# Fitting a nanobody to a thiamine phosphate synthase/TenI domain protein

How can a binder grip a surface that mixes exposed backbone, charges of both signs and small nonpolar patches? Polar groups give up water when they are buried, so they need well-placed partners in return. That was the problem at this site on a thiamine phosphate synthase/TenI domain-containing protein from Pseudomonadota.

Target sequence: MTLAEVSTQLNSANNNKLPPIMFLTDEHRVQDPLTICRYLPPGTGIILRDYNSPNRKNLAAQLSKIATKYKLILFVGDDMELALKIGAKGVHYRENTIQGGEARKNTNLIITSSAHSFAAIQKASEAGADAVILSPVFKTKSNLNKAPLGISLFSKWVAKSPLPVYPLGGITSHNAHLLLSSKAAGLAAIEGVVEEFYSPRET

Starting nanobody: QVQLVESGGGLVQAGGSLRLSCAASGFTISDGNMYWYRQAPGKEREWVAAIREYRDVTEYADSVKGRFTISRDNAKNTVYLQMNSLKPEDTAVYYCYVKLWESYWGQGTQVTVSA

The two are predicted to dock like this:
């Protein structure tokens, strides 16, 4: 099963109104997020991270135009002012940057947050987040020294979560089906999205 | 069109109770996150309580925890705020709010708590 097929099944099964797939940008692992976005299914979420990129504001503006054209849902990482300025649909906070005051005051925006523990899920809910992205579920190259949650623990935390939960970390078309037993809201990925949707292979 | 109509406000003595209602039309309340906010004279509007679409999880501002209870009745398409042990500090206009792709506010109902 593809990422698209698994994410649609999870999203439909849980009546989730948020995107089935969350594509996270990464300035080191994904060189051309603008091109990738042209191939994404309508309704896919894009989370702009690239926190240290000197071109971040320009990339955000370009992603906003592409999201409108291809019917994608843009989230800006950490920067609510930028999100409002470019007309993004939401803001994504890193686990340590989410605070309740701003999330509770800016009621037109969808708020998501990263989480690496169940306590972080609870903190995100109290701060007013609408969903969380919980990582790492599988082993990743970028996180070799951190034990992954695995399917069993991930599913137990999802079952207790006060919020919709998206798995992140090592998710590809080869392992996404293992998450069908969970009550995840959809799927989040970086390279796995690139691998599935952008395949510039000669035939 | 989405509409939210609050009712049940009034004048009550400190220590008393009130139950606010928010009747919704133009959408099904089980499809959205439902909220109560309040605004006292000269102050910014502040969040009071939430009931999430996801698993009906409830959350409260620290100032009202243990005294206020949010609930919903899907059959009546109505959200409630049960307010117990009321204090003069709870005096405000109380607003119902729903978060969909767009946000929608009710017109509010006045709650006045006398000493």
């Amino acid at each position: 099963m593809t990422l698209a097929e698994v994410s649609t099944q999870l999203n439909s099964a849980n009546n989730n109104k948020l995107p089935p797939i969350m594509f996270l940008t990464d300035e080191h692992r994904v060189q051309d997020p603008l091109t990738i976005c042209r191939y994404l299914p309508p309704g896919t979420g894009i989370i702009l991270r690239d926190y240290n990129s000197p071109n971040r504001k320009n990339l955000a503006a370009q992603l906003s135009k592409i999201a409108t054209k291809y019917k994608l849902i843009l989230f800006v990482g950490d920067d609510m002012e930028l999100a409002l300025k470019i007309g993004a649909k939401g803001v994504h906070y890193r686990e340590n940057t989410i605070q309740g005051g701003e999330a509770r005051k800016n009621t037109n925006l969808i708020i998501t947050s990263s989480a690496h523990s169940f306590a972080a899920i609870q903190k995100a809910s109290e701060a007013g987040a609408d969903a969380v992205i919980l990582s790492p579920v599988f082993k990743t190259k970028s996180n070799l020294n951190k034990a992954p949650l695995g399917i069993s623990l991930f599913s137990k935390w999802v079952a207790k979560s006060p919020l919709p939960v998206y798995p992140l970390g090592g998710i590809t078309s080869h392992n996404a089906h293992l998450l069908l037993s969970s009550k995840a809201a959809g799927l989040a990925a970086i390279e796995g999205v690139v691998e599935e949707f952008y395949s510039p292979r000669e035939t | 069109q989405v509409q939210l109509v609050e009712s049940g406000g009034g004048l009550v003595q400190a220590g008393g109770s009130l139950r606010l209602s928010c009747a919704a039309s133009g959408f099904t309340i089980s499809d959205g996150n439902m909220y109560w906010y309040r605004q006292a004279p000269g102050k910014e509007r502040e969040w009071v309580a939430a009931i999430r679409e996801y698993r009906d999880v409830t959350e409260y501002a620290d100032s009202v925890k243990g005294r206020f209870t949010i609930s919903r009745d899907n059959a009546k398409n109505t959200v409630y705020l049960q307010m117990n042990s009321l204090k003069p500090e709870d005096t405000a206009v109380y607003y119902c709010y729903v978060k969909l792709w767009e946000s929608y506010w009710g017109q509010g109902t006045q709650v006045t708590v006398s000493a």

All structures, and the effect of every mutation, came from computer predictions rather than measurements. Residues are numbered sequentially along each chain, not by an antibody scheme. Each mutant was made from the best design so far and compared with it.

## The edges of CDR3 and CDR2

The first mutant changed nanobody Glu102 to Asp in CDR3, where the glutamate had no steady contact with the target. Predicted binding was essentially unchanged, and Glu102 stayed. The aspartate found no partner either, which probably explains the indifference, although a salt bridge from framework Glu44 to target Lys105 disappeared.

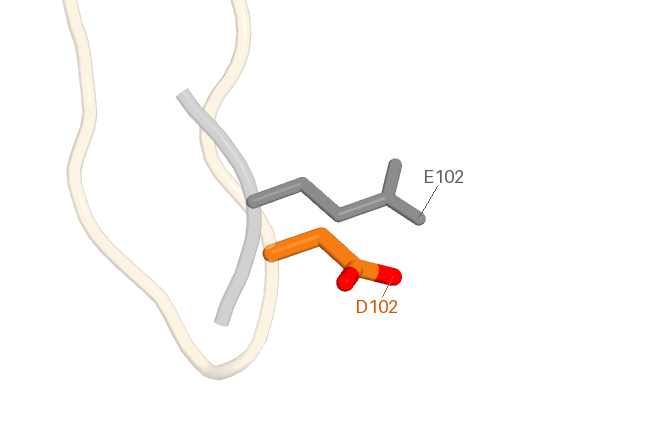
Glu102 to Asp, with the old side chain gray and the new one orange; target residues, blue in close-ups, are too distant to appear here. Throughout, dashed lines are the polar contacts of just the one model drawn; the text counts only contacts that most of the models share.

In CDR2, Glu53 to Ala shortened a side chain that only grazed target Asn15. Predicted binding was stronger, and the mutation was kept. Ala53 made no lasting contact, so the contacts do not explain the gain.

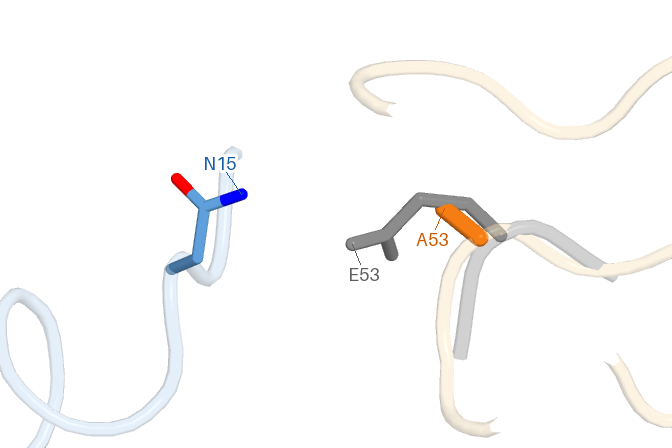
Glu53 to Ala, shown with target Asn15.

## CDR2 and the target's backbone

Nanobody Arg52 to Gln replaced a residue that hydrogen-bonded to the backbone of target Ser125 and Ala129 and rested on Leu163, while sitting near the like charge of target Arg104. Predicted binding was far weaker, and the mutant was dropped. It could not be placed reliably on the target, suggesting that arginine's hydrogen bonds outweighed any repulsion.

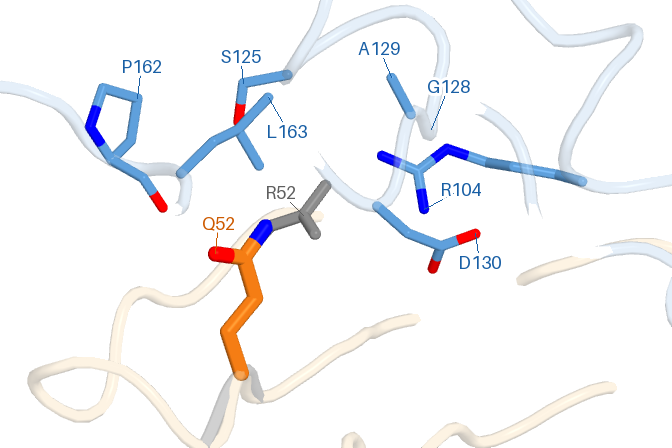
Arg52 to Gln, overlaid on the earlier pose, with target Arg104, Ser125, Ala129 and Leu163.

Nanobody Arg55 to Tyr altered a residue that bonded to the backbone of target Ala159 and Ser161. This greatly reduced predicted binding, so Arg55 remained. No trustworthy binding arrangement emerged, perhaps because tyrosine's single hydroxyl cannot stand in for arginine's several hydrogen-bond donors.

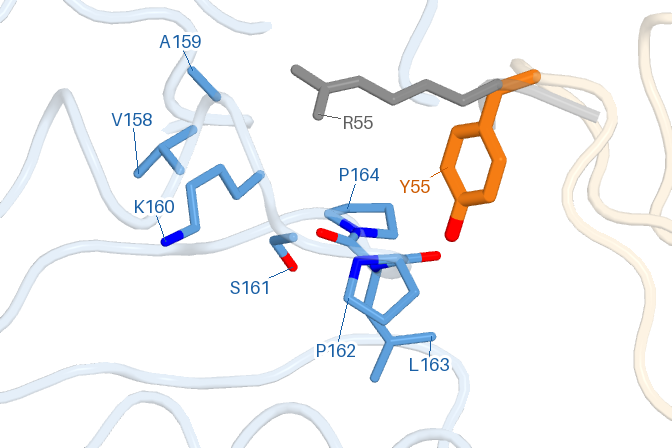
Arg55 to Tyr, overlaid on the earlier pose, with target Val158 through Pro164.

## Around the target's loops and charged side chains

The next mutant combined Val57 to Thr in CDR2 with Ser103 to Gly in CDR3. The valine had leaned on target Pro162, while the serine hydrogen-bonded to target Asn108 and the backbone of Thr107. Predicted binding improved, and both mutations were carried forward. Thr57 kept the packing and added a hydrogen bond to the backbone of target Pro162, whereas Gly103 only brushed target Asn108. The new bond or a more flexible CDR3 may have helped, but neither mutation was tested alone.

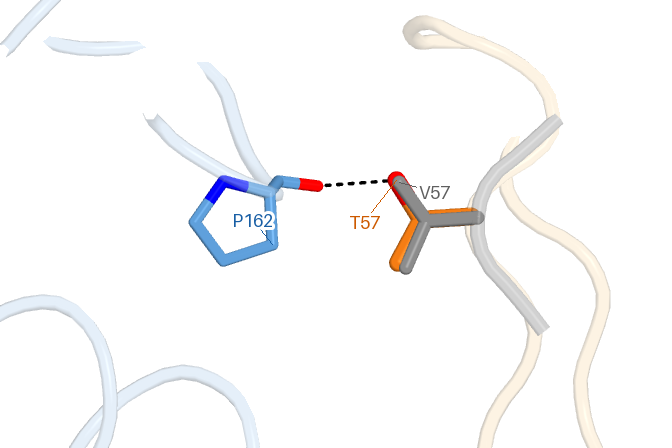
Val57 to Thr, shown with target Pro162.

Nanobody Gly103 to Leu then put a bulky side chain at that glancing contact with target Asn108. Predicted binding was weaker, and glycine was retained. Leu103 did pack against the asparagine, but a nonpolar group may be a poor neighbor for that amide, or the loop may have needed glycine's freedom.

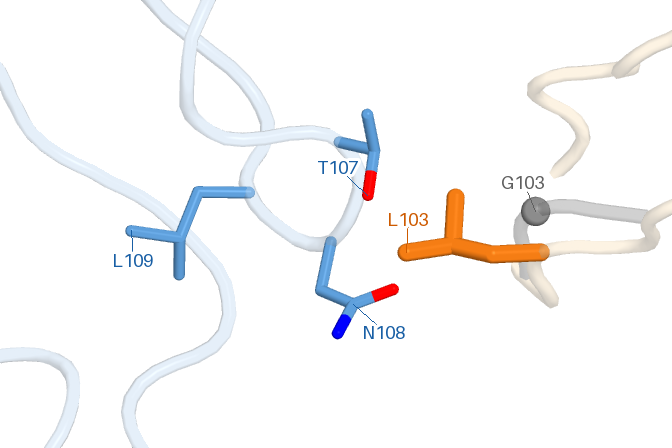
Gly103 to Leu, shown with target Thr107, Asn108 and Leu109.

In CDR2, Glu59 to Gly removed a side chain that formed a salt bridge with target Arg104 and a hydrogen bond with target Ser125. With predicted binding reduced, the mutant was set aside. Gly59 had no steady contact, and framework Tyr37 lost its bond to the backbone of target Arg104. A new bond from nanobody Arg55 to the backbone of target Val158 apparently could not compensate.

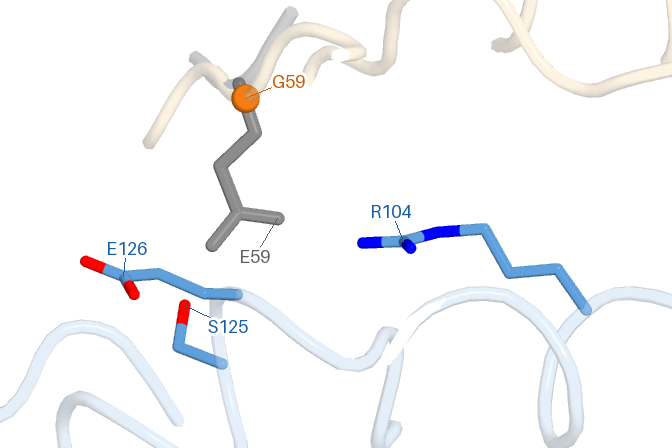
Glu59 to Gly, shown with target Arg104, Ser125 and Glu126.

Nanobody Glu102 to Asp came up again, now in a design where the glutamate lightly touched target Lys89. This time predicted binding was stronger, and Asp102 joined the best design so far. It formed a salt bridge with that lysine, although nanobody Trp101 lost contact with target Pro19. The intervening mutations had perhaps positioned CDR3 to suit the shorter acid, a reminder that a mutation's value can depend on its background.

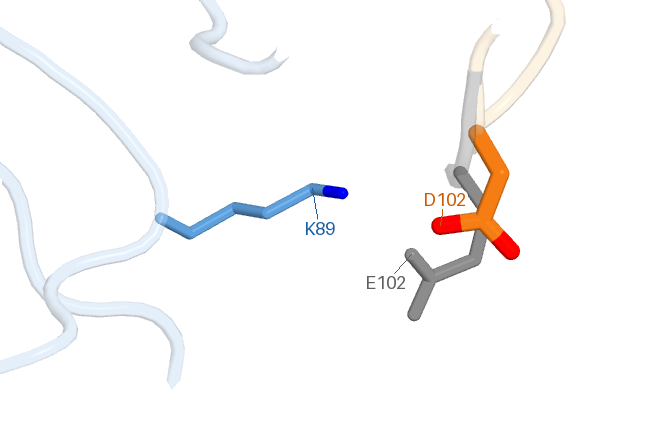
Glu102 to Asp, shown with target Lys89.

## Hydrogen-bond donors in CDR2 and CDR3

Nanobody Arg52 to Asn changed a residue that still held the backbone of target Ser125 and Ala129, made a further bond to Ser125 and lay against Leu163. Predicted binding was much weaker, so arginine stayed. Asn52 merely skimmed target Pro162 and Leu163. The salt bridges of nanobody Glu44 and Glu59 also vanished, as did the backbone bond between nanobody Trp101 and target Lys89. Together with the glutamine mutant, this suggests that a neutral amide lacks the reach or charge needed here.

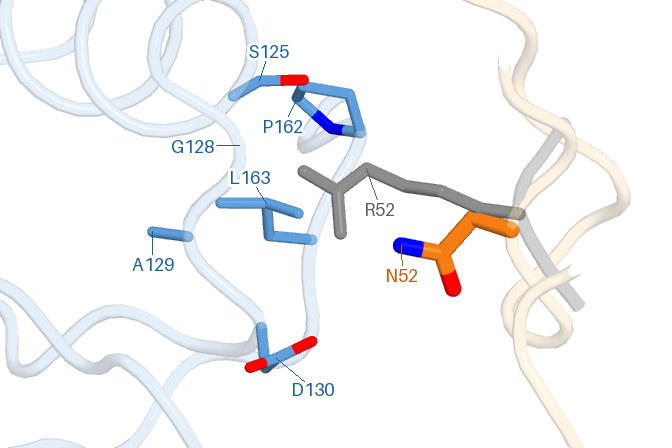
Arg52 to Asn, shown with target Ser125, Ala129, Pro162 and Leu163.

In CDR3, Tyr97 to Phe took the hydroxyl from a ring that lay on target Thr107 and hydrogen-bonded to its backbone. Predicted binding was about the same, and the mutation was not adopted. Phe97 preserved the packing without the bond, implying that the hydroxyl contributed little.

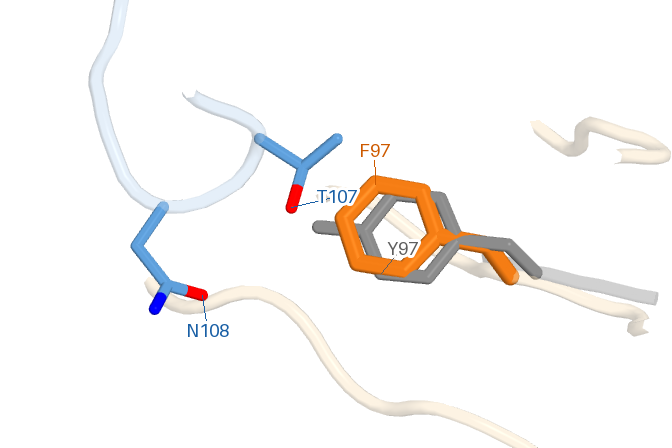
Tyr97 to Phe, shown with target Thr107 and Asn108.

Nanobody Arg55 to Tyr was also repeated, with the arginine now touching target Lys160 as well as bonding to the backbone of Ala159 and Ser161. Once more predicted binding was sharply reduced, and the mutant was discarded. It again had no dependable placement, so the preference for arginine seemed to hold in both backgrounds.

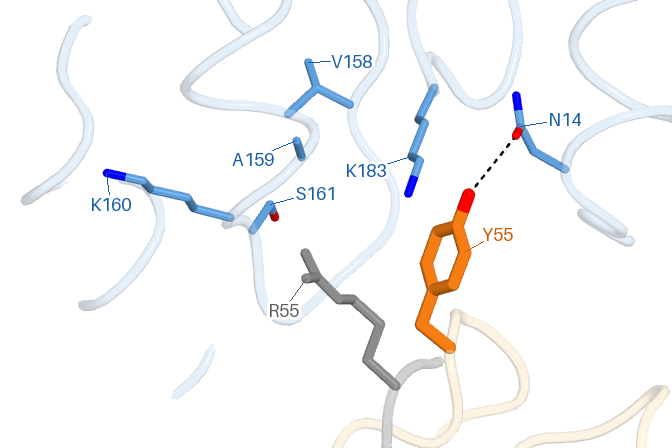
Arg55 to Tyr, shown with target Val158, Ala159, Lys160 and Ser161.

In CDR3, Lys99 to Leu replaced a residue that paired with target Asp130 and hydrogen-bonded to the backbone of target Leu109. The result was weaker predicted binding, and lysine was kept. Leu99 packed against target Asn108, Leu109 and Ile110, and nanobody Asn33 picked up a bond to target Asp130. However, nanobody Glu44, Arg52 and Trp101 lost polar contacts. The added packing probably did not repay the missing charge pair and hydrogen bonds.

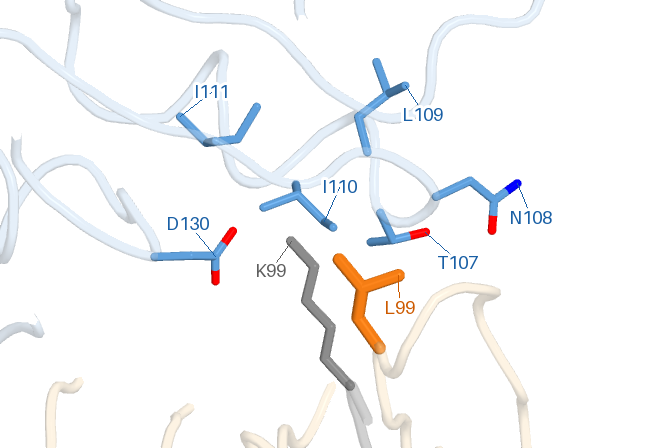
Lys99 to Leu, shown with target Asn108, Leu109, Ile110 and Asp130.

## CDR2 and its neighbors, from target Pro162 to Arg104

Nanobody Tyr54 to Arg exchanged a ring that lay across target Pro162, Leu163 and Pro164. Predicted binding improved, making this the best design so far. Arg54 retained that packing and added hydrogen bonds to the backbone of target Val158, Ser161 and Leu163. Elsewhere, nanobody Trp101 gained contact with target Leu18, while nanobody Arg55 and Thr57 lost their bonds to target Ser161 and Pro162, respectively. Arginine likely suited this spot because its hydrocarbon stem could pack while its tip reached backbone carbonyls.

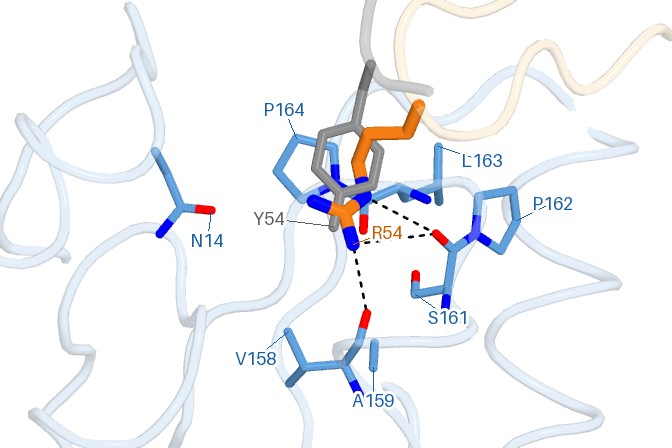
Tyr54 to Arg, shown with target Val158 and Ser161 through Pro164.

A double mutant in CDR2 paired Arg55 to Thr with Thr57 to Gly. The arginine had bonded to the backbone of target Ala159 and Lys160, and the threonine had rested on target Pro162. Predicted binding was far weaker, and neither mutation was kept. The modelled complex was too uncertain to interpret. Losing Arg55 is a plausible cause, given the tyrosine mutants, but the effects cannot be separated.

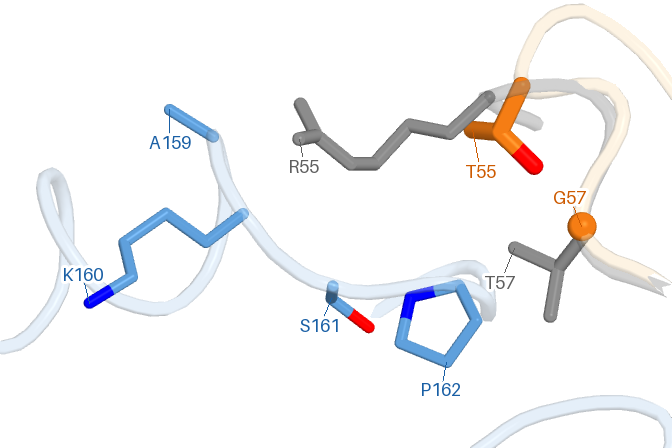
Arg55 to Thr and Thr57 to Gly, overlaid on the earlier pose, with target Ala159 through Pro162.

Tyr35 to Lys in CDR1 came together with the reversal Arg54 to Tyr in CDR2. Tyr35 had only just reached target Arg104 and Asp130, while Arg54 held the backbone around target Ser161. Predicted binding was greatly reduced, and the pair was rejected. Lys35 put a positive charge near target Arg104. Tyr54 kept its packing without the backbone bonds, nanobody Arg55 and Thr57 regained their earlier bonds, and nanobody Trp101 let go of target Lys89. Tyrosine had already been the weaker option at position 54, and repulsion from Lys35 may have added to the cost.

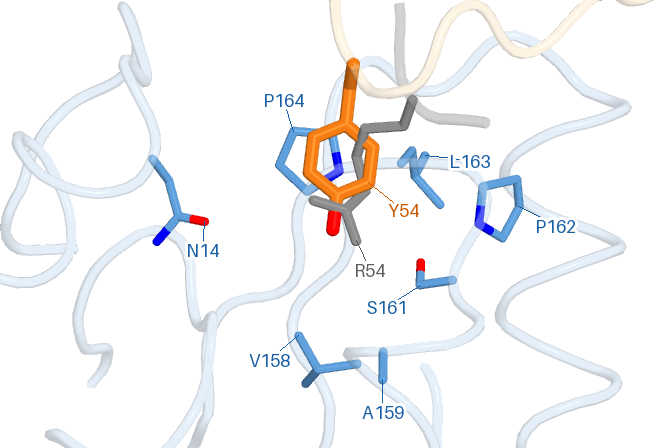
Arg54 to Tyr, shown with target Val158 and Ser161 through Pro164.

Nanobody Glu59 to Ile placed a nonpolar residue where the acid had engaged target Arg104 and Ser125. Predicted binding was much weaker, and Glu59 remained. Ile59 touched target Glu126 instead, and the salt bridge from framework Glu44 to target Lys105 was lost. Like glycine, isoleucine could not pair with the arginine, and its greasy bulk among charged groups may explain the larger penalty.

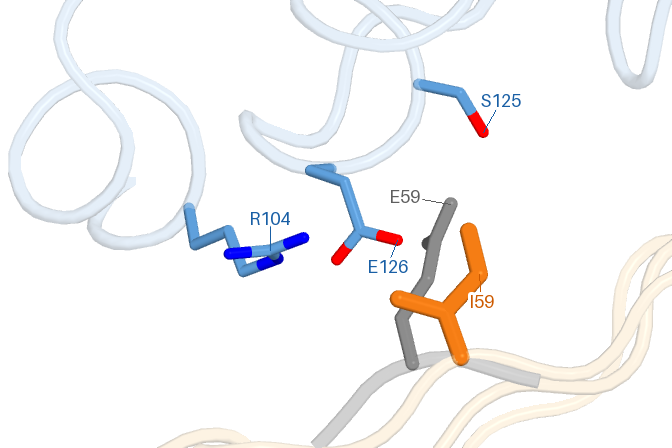
Glu59 to Ile, shown with target Arg104, Ser125 and Glu126.

## The whole interface

The best design overall carried Glu53 to Ala, Tyr54 to Arg, Val57 to Thr, Glu102 to Asp and Ser103 to Gly. Its predicted binding was far stronger than that of the starting nanobody, and its interface was modelled with confidence.

Final nanobody: QVQLVESGGGLVQAGGSLRLSCAASGFTISDGNMYWYRQAPGKEREWVAAIRARRDTTEYADSVKGRFTISRDNAKNTVYLQMNSLKPEDTAVYYCYVKLWDGYWGQGTQVTVSA

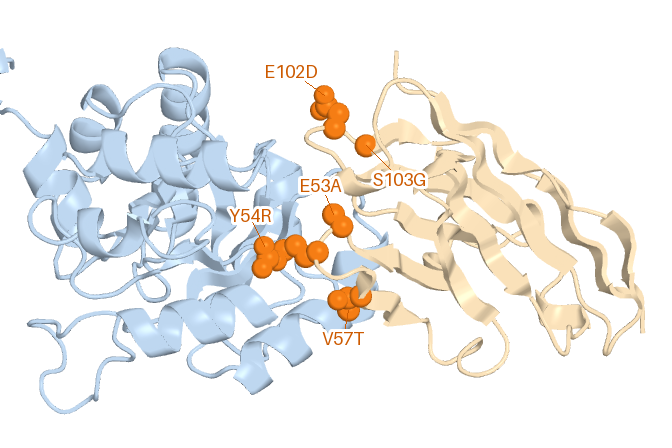
The final complex, with the target pale blue, the nanobody pale orange and the side chains that differ from the start as orange spheres.

Against this target, the predictions favor arginines at nanobody positions 52, 54 and 55, whose long side chains donate hydrogen bonds to exposed backbone. They also favor matched charges: nanobody Glu59 with target Arg104, nanobody Lys99 with target Asp130 and, in a suitable background, nanobody Asp102 with target Lys89. Nanobody Tyr37, Trp47, Trp101 and Trp105 supplied aromatic packing but were never varied, and position 97 accepted either Tyr or Phe.

Small residues are favored at the nanobody's margins, namely Ala53 and the combination of Thr57 with Gly103. The changes to avoid are amides at 52, tyrosine at 55, leucine at 103, loss of charge at 59 or 99, and possibly a positive charge at 35. At this site, nonpolar packing was predicted to be a poor substitute for a well-placed charge pair.